# Mutational analysis of a minibinder against a PTS subunit IIA

The starting design was a 63-residue minibinder that laid two helices across a helical face of its target, subunit IIA of a PTS lactose/cellobiose transporter from Clostridia. All structures and binding changes described here came from computation, not experiment.

Target: MEDMELICLQIISNAGEARSESMAALAAARNSRFDEAGEHLAAAGEKMKEAHHVHTRLITMDASGELDKIGLIMIHSEDIMMGAEITLALAREMVEMYKSRA

Starting design: SNDELEKAKKIAVDKLNVDLFNGKAFLKYFLSQPDGKVPEILIKHDRKRIKDVEELIQLIKDF

Predicted complex (target, then binder):
Amino acid sequence: MEDMELICLQIISNAGEARSESMAALAAARNSRFDEAGEHLAAAGEKMKEAHHVHTRLITMDASGELDKIGLIMIHSEDIMMGAEITLALAREMVEMYKSRA
Amino acid sequence: SNDELEKAKKIAVDKLNVDLFNGKAFLKYFLSQPDGKVPEILIKHDRKRIKDVEELIQLIKDF
């Protein structure tokens, strides 16, 4: 497994954890546990930040000529990262909507 | 208003259905590869992604 593939898996893992925390926030909010929901959203934000930091490394590698070829796993990591960002954005809004109904 | 909420829900579900379509396409492709070619952890992440997106869609519809 090339170093680039390991970096892409790191992006996928961090983004996946962010998505999982986003879903946990929604579960907590549906049960009116809004402090717990806030903690999950904060954890999701931290995992998204880690995914973004790892992703920035790929951009830097390409700019310096160290990135040889864009492969399917790299494209997939971008897809997973963007999907997790959308999920987090929706989860933040929905937690607020659940609060307004409580 | 209820009309604004229903419009927002439809937009969100439509976008999530695109994400779901792409996720299923990736998973189908990875599962078509020879045994051991695709790391098992990647398949586990893809299956979880699909499950999570399906759940989110349902939560939005039920809201």

The binder's first helix brought aromatic side chains against target L72 and H76. Its second ran from target L9, past the polar R19 and S20, to a largely nonpolar patch around M23 and M94.

## 1. D46K

Binder D46, hydrogen-bonded to target H76, became lysine. The mutation was computed to be strongly unfavorable. No reliable binding geometry emerged, suggesting that a long, positive side chain could not replace the short hydrogen-bond acceptor.

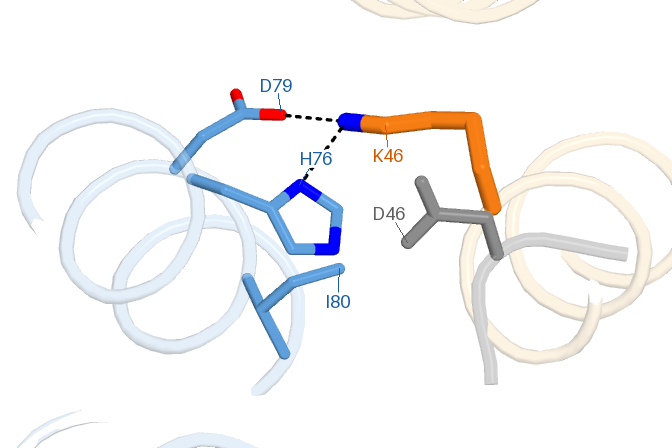
D46K beside target H76, D79 and I80, with the old side chain gray, the new one orange and target residues blue. Dashes in these pictures mark polar contacts in a single prediction; the discussion ignores those that don't recur across predictions.

## 2. K48V/L56G/F63H

Binder K48 hydrogen-bonded to target S20, L56 rested against target M23 and T87, and F63 covered target M97, Y98 and R101. The calculation heavily disfavored their joint replacement. The variant could not be placed with confidence, plausibly because it gave up both polar and hydrophobic contacts.

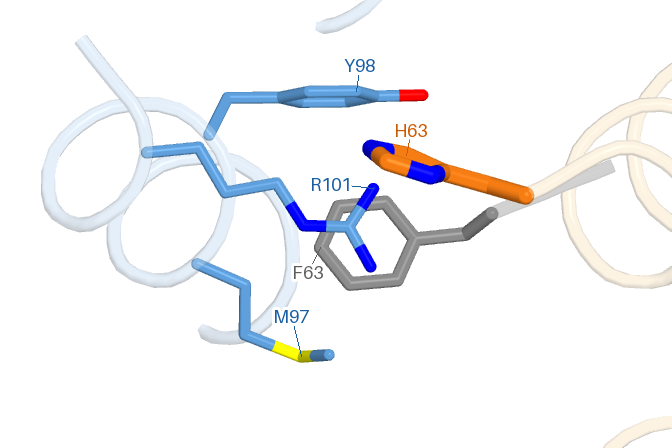
F63H, overlaid on the earlier design's pose, with target M97, Y98 and R101.

## 3. F26V/D46H

This variant shrank binder F26, which lay against target L72, H76 and D79, and replaced D46, the partner of target H76. The predicted effect was negative. The binding mode was uncertain, and either mutation could have disturbed the fit around that histidine.

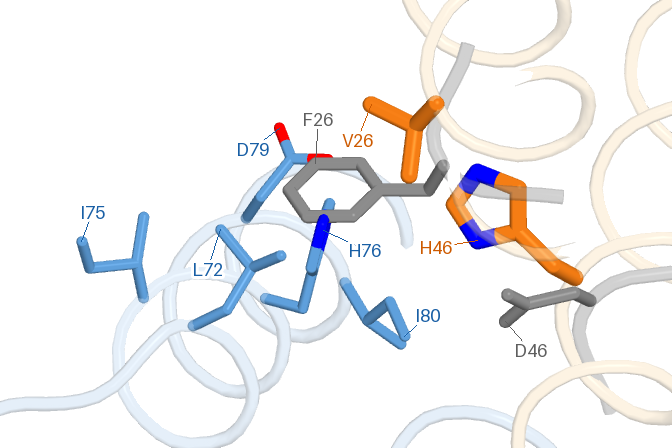
F26V/D46H with target L72, I75, H76, D79 and I80.

## 4. D52E

Binder D52, salt-bridged to target R19 and touching target M23, was lengthened to glutamate. This was expected to enhance affinity, and the variant became the current lead. E52 kept both partners and added a hydrogen bond to target S20. Its longer reach apparently outweighed the loss of binder E55's contact with target M23 and binder F63's backbone hydrogen bond to target R101.

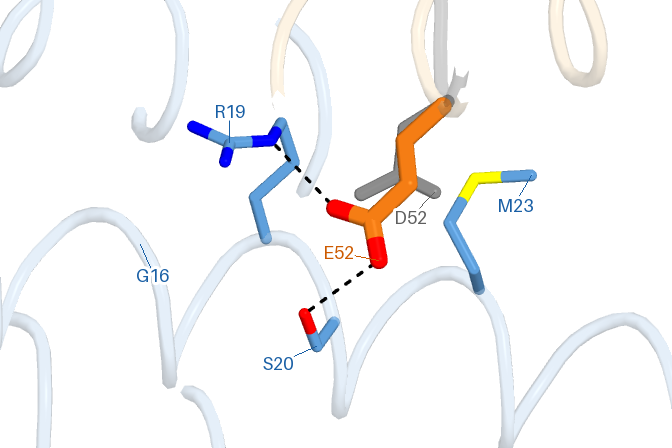
D52E with target G16, R19, S20 and M23.

## 5. L5M/Y29I/R49Y

Binder L5 grazed target M97 and R101, Y29 met target L72, and R49 lay against target R19 and I80 while salt-bridging to D79. Together the mutations were computed to be roughly neutral and were not kept. M5 engaged target M97, I29 only brushed target L72, and Y49 retained the packing without the salt bridge. Gains and losses may have cancelled.

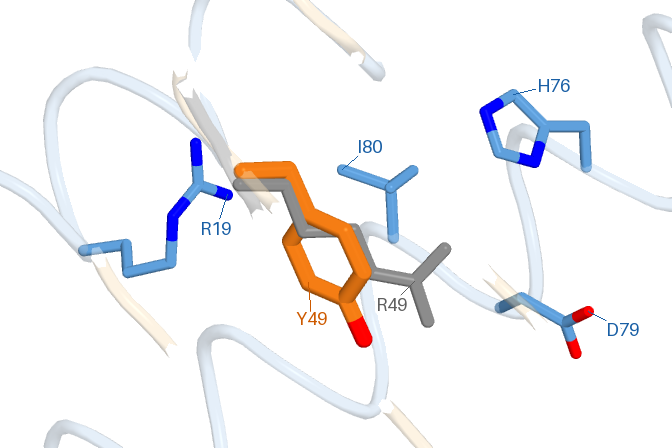
R49Y with target R19, H76, D79 and I80.

## 6. F30Y/E40K

Binder F30 touched target H76, whereas E40 had no lasting target contact. The calculation favored the pair of mutations, and both entered the current lead. Y30 spanned target L72 and H76, and binder L42 also reached that histidine, while K40 stayed clear. Better packing or the charge reversal could have been responsible.

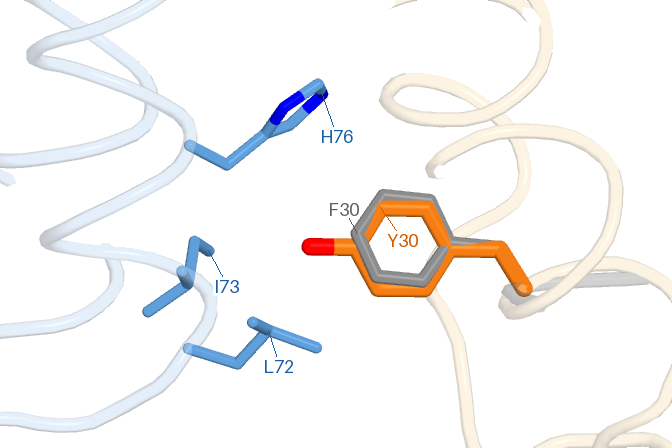
F30Y with target L72, I73 and H76.

## 7. F26D/L42Y/L56K

These mutations replaced binder F26 (against target L72, H76 and D79), L42 (against target L9 and H76) and L56 (against target M23 and T87). They were expected to reduce affinity sharply. No dependable complex was obtained, possibly because burying charges at formerly hydrophobic positions is costly.

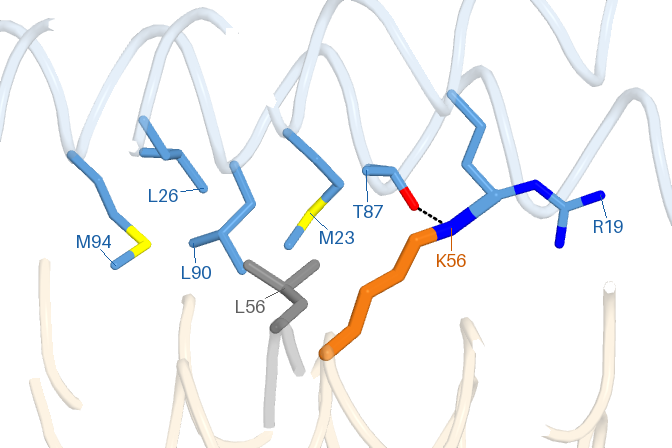
L56K with target R19, M23, L26, T87, L90 and M94.

## 8. F26W/P39N/F63M

Binder F26 contacted target L72, H76 and D79, P39 skimmed target E5, and F63 lay on target M97, Y98 and R101. The predicted effect of replacing them was positive, making this variant the current lead. W26 added target I75 and a hydrogen bond to D79, while N39 made no persistent contact. M63 reached target M94, as did binder L56, and regained the backbone hydrogen bond to target R101. Closer fit at either site may have contributed.

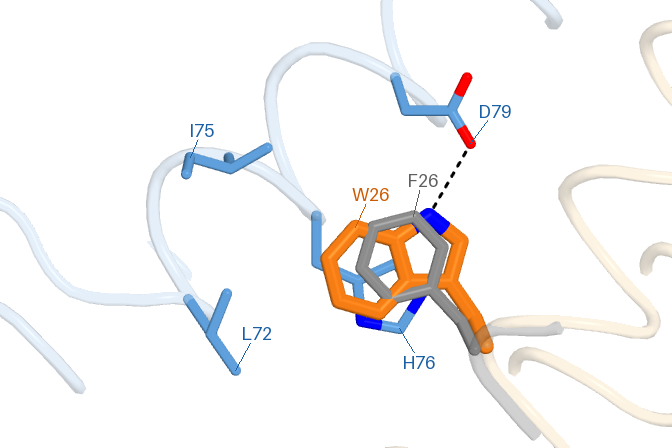
F26W with target L72, I75, H76 and D79.

## 9. R49A

Binder R49, which contacted target R19 and I80 and paired with D79, was cut back to alanine. Predicted affinity hardly moved, and the current lead stood. A49 touched only target R19, and binder E52 lost its salt bridge. The arginine seemed dispensable, although new contacts, including a hydrogen bond from binder W26 to target H76, may have compensated.

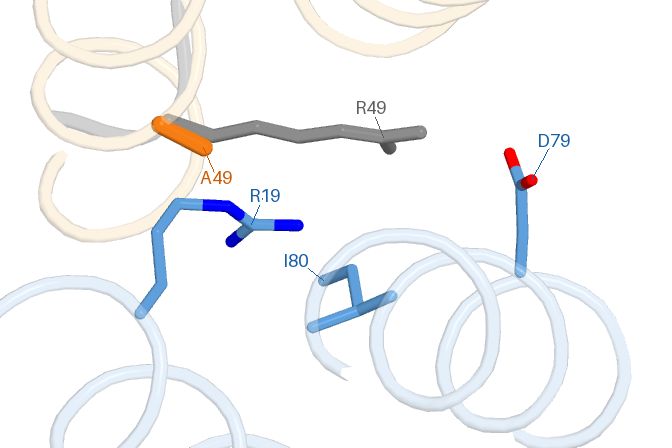
R49A with target R19, D79 and I80.

## 10. L56Y

Tyrosine replaced binder L56, which sat among target M23, T87 and M94. The calculation strongly disfavored it. Y56 reached target S22 and L26 and hydrogen-bonded to the target backbone at T87 and A91, but left M94. Binder K48 and L59 lost target S20 and L26, respectively, suggesting that the bulky ring displaced neighboring interactions.

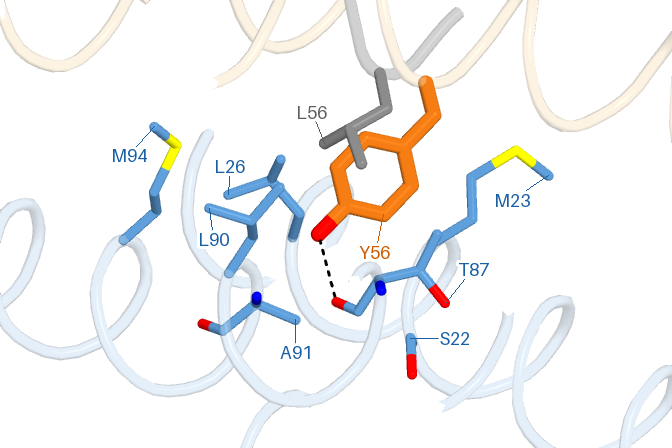
L56Y with target S22, M23, L26, T87, L90, A91 and M94.

## 11. L42H

Binder L42, nestled against target L9, I73 and H76, became histidine. A large reduction in affinity was expected. H42 gained a hydrogen bond to target H76 but lost target L9, so a polar ring was probably a poor substitute for leucine's hydrophobic packing.

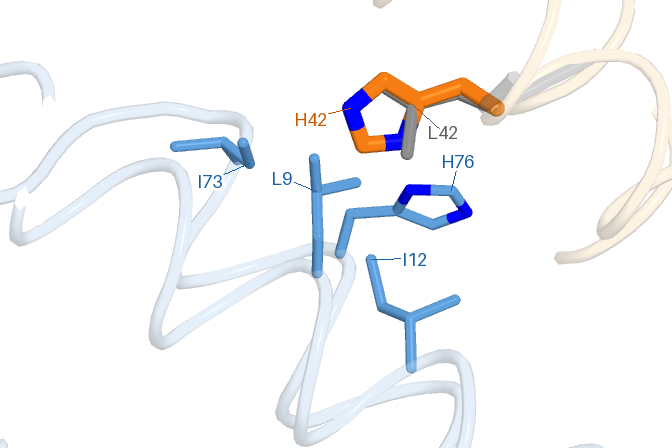
L42H with target L9, I12, I73 and H76.

## 12. R49E

This mutation reversed the charge of binder R49, the salt-bridge partner of target D79. The computed effect was negligible, leaving the current lead in place. E49 paired with target R19 instead. With both an acid and a base nearby, this site apparently accepted either charge.

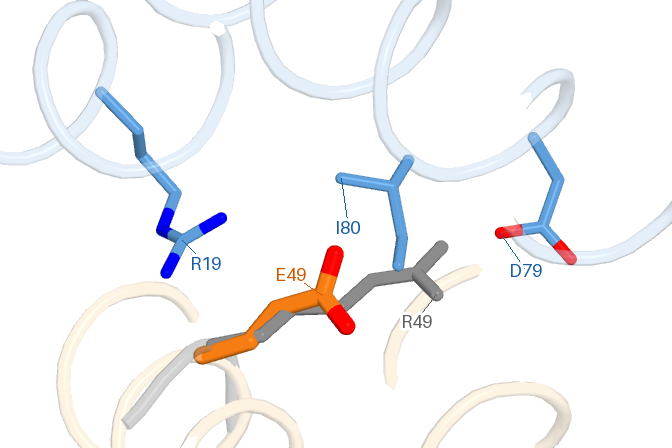
R49E with target R19, D79 and I80.

## 13. L56F

Phenylalanine took the place of binder L56 beside target M23, T87 and M94. It was computed to be unfavorable. F56 added target L26 and L90, but binder E52 lost target M23 and binder M63 lost target Y98. As with tyrosine, extra bulk seemed to compromise the surrounding fit.

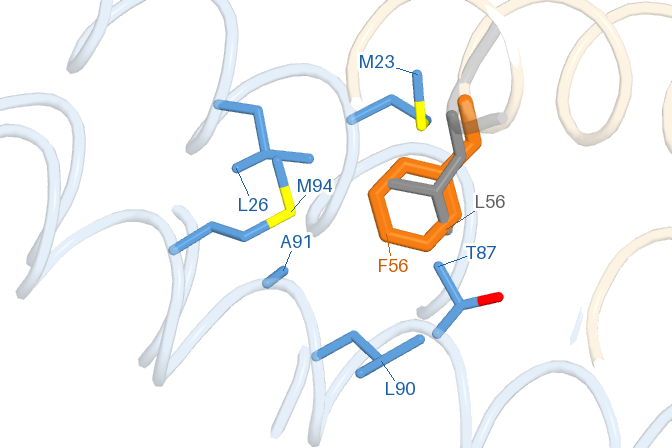
L56F with target M23, L26, T87, L90, A91 and M94.

## 14. L5F/D46P

In the current lead, binder L5 leaned on target M97 and D46 hydrogen-bonded to target H76. Mutating both had a strongly negative predicted effect. F5 kept its partner, whereas P46 lost the hydrogen bond. Proline, which also disrupts helices, was the likelier cause, though it was not tested alone.

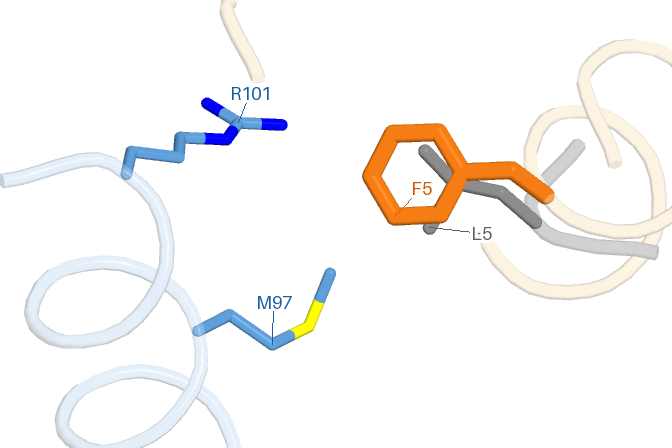
L5F with target M97 and R101.

## 15. Y29E/Y30A/L42Y

Binder Y29 and Y30 covered target L72 and H76, respectively, and L42 met target L9, I73 and H76. The combined mutations were computed to be highly unfavorable. E29 scarcely reached the target, and A30 made no steady contact. Y42 added target I12 and I80 and a hydrogen bond to the I73 backbone, but may have crowded the site or failed to offset the missing rings.

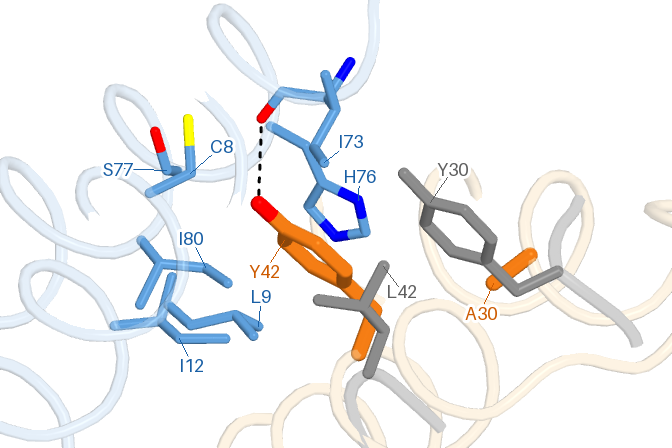
L42Y/Y30A with target C8, L9, I12, I73, H76, S77 and I80.

## 16. W26F

Binder W26, which contacted target L72, I75 and H76 and hydrogen-bonded to D79, reverted to phenylalanine. The calculation showed no clear preference, so tryptophan stayed. F26 touched the same residues without the hydrogen bond, suggesting that variant 8 owed its gain more to P39N, F63M or both.

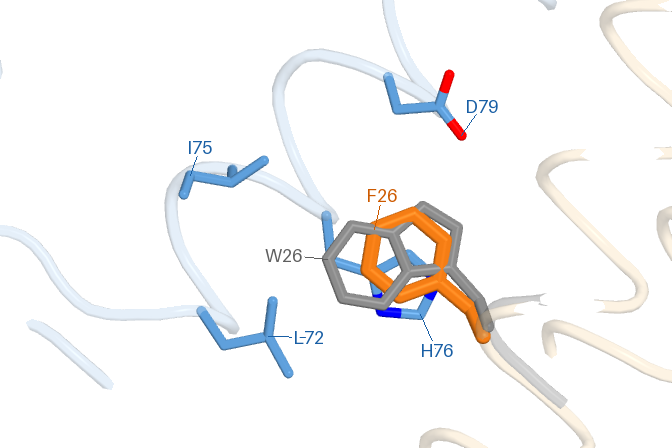
W26F with target L72, I75, H76 and D79.

## 17. W26T/D46S/K48W

Binder W26, D46 and K48 hydrogen-bonded to target D79, H76 and S20, respectively. Replacing them was expected to reduce affinity greatly. No trustworthy arrangement of the complex was found, perhaps reflecting the loss of those bonds along with the ring at binder position 26.

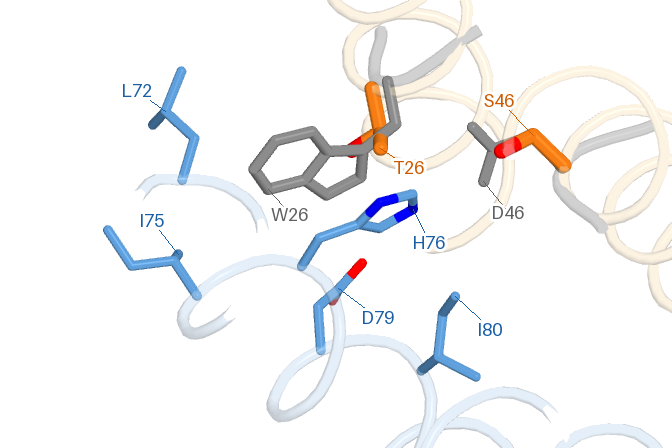
W26T/D46S, overlaid on the earlier design's pose, with target L72, I75, H76, D79 and I80.

## Best design and target preferences

Variant 8, carrying F26W/F30Y/P39N/E40K/D52E/F63M, was best overall. The calculation favored it strongly over the starting design and modelled its interface with confidence.

Final design: SNDELEKAKKIAVDKLNVDLFNGKAWLKYYLSQPDGKVNKILIKHDRKRIKEVEELIQLIKDM

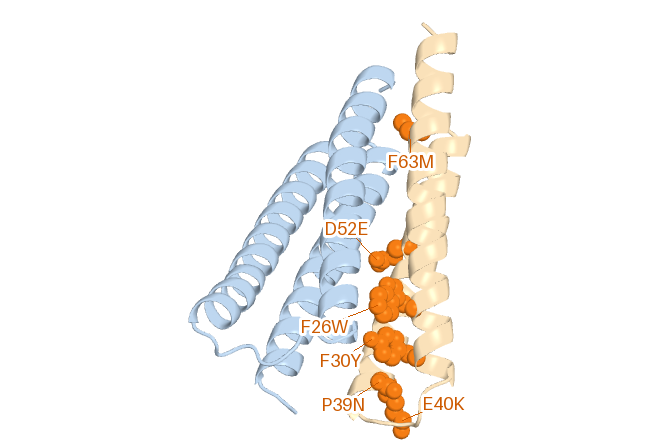
The final complex, with the target pale blue, the binder pale orange and side chains that differ from the start as orange spheres.

Around target L72 and H76, the predictions favored a binder with hydrophobic leucine at 42 and hydrogen-bonding aspartate at 46. Aromatic rings at 26, 29 and 30 also appeared useful, although they were removed only alongside other mutations, and one neutral variant carried isoleucine at 29. Phenylalanine and tryptophan served about equally at 26.

Further along the binder, the predictions preferred glutamate at 52, long enough to span target R19 and S20, and leucine at 56 against target M23, T87 and M94. Methionine at binder position 63 fitted the patch beyond, though its contribution was never isolated. Position 49 was permissive despite its salt bridge.

The calculations argued against lysine at 46, histidine at 42 and aromatic rings at 56, and disfavored every combination that removed D46, L56 or the ring at 26. Added contacts or hydrogen bonds did not by themselves ensure higher predicted affinity.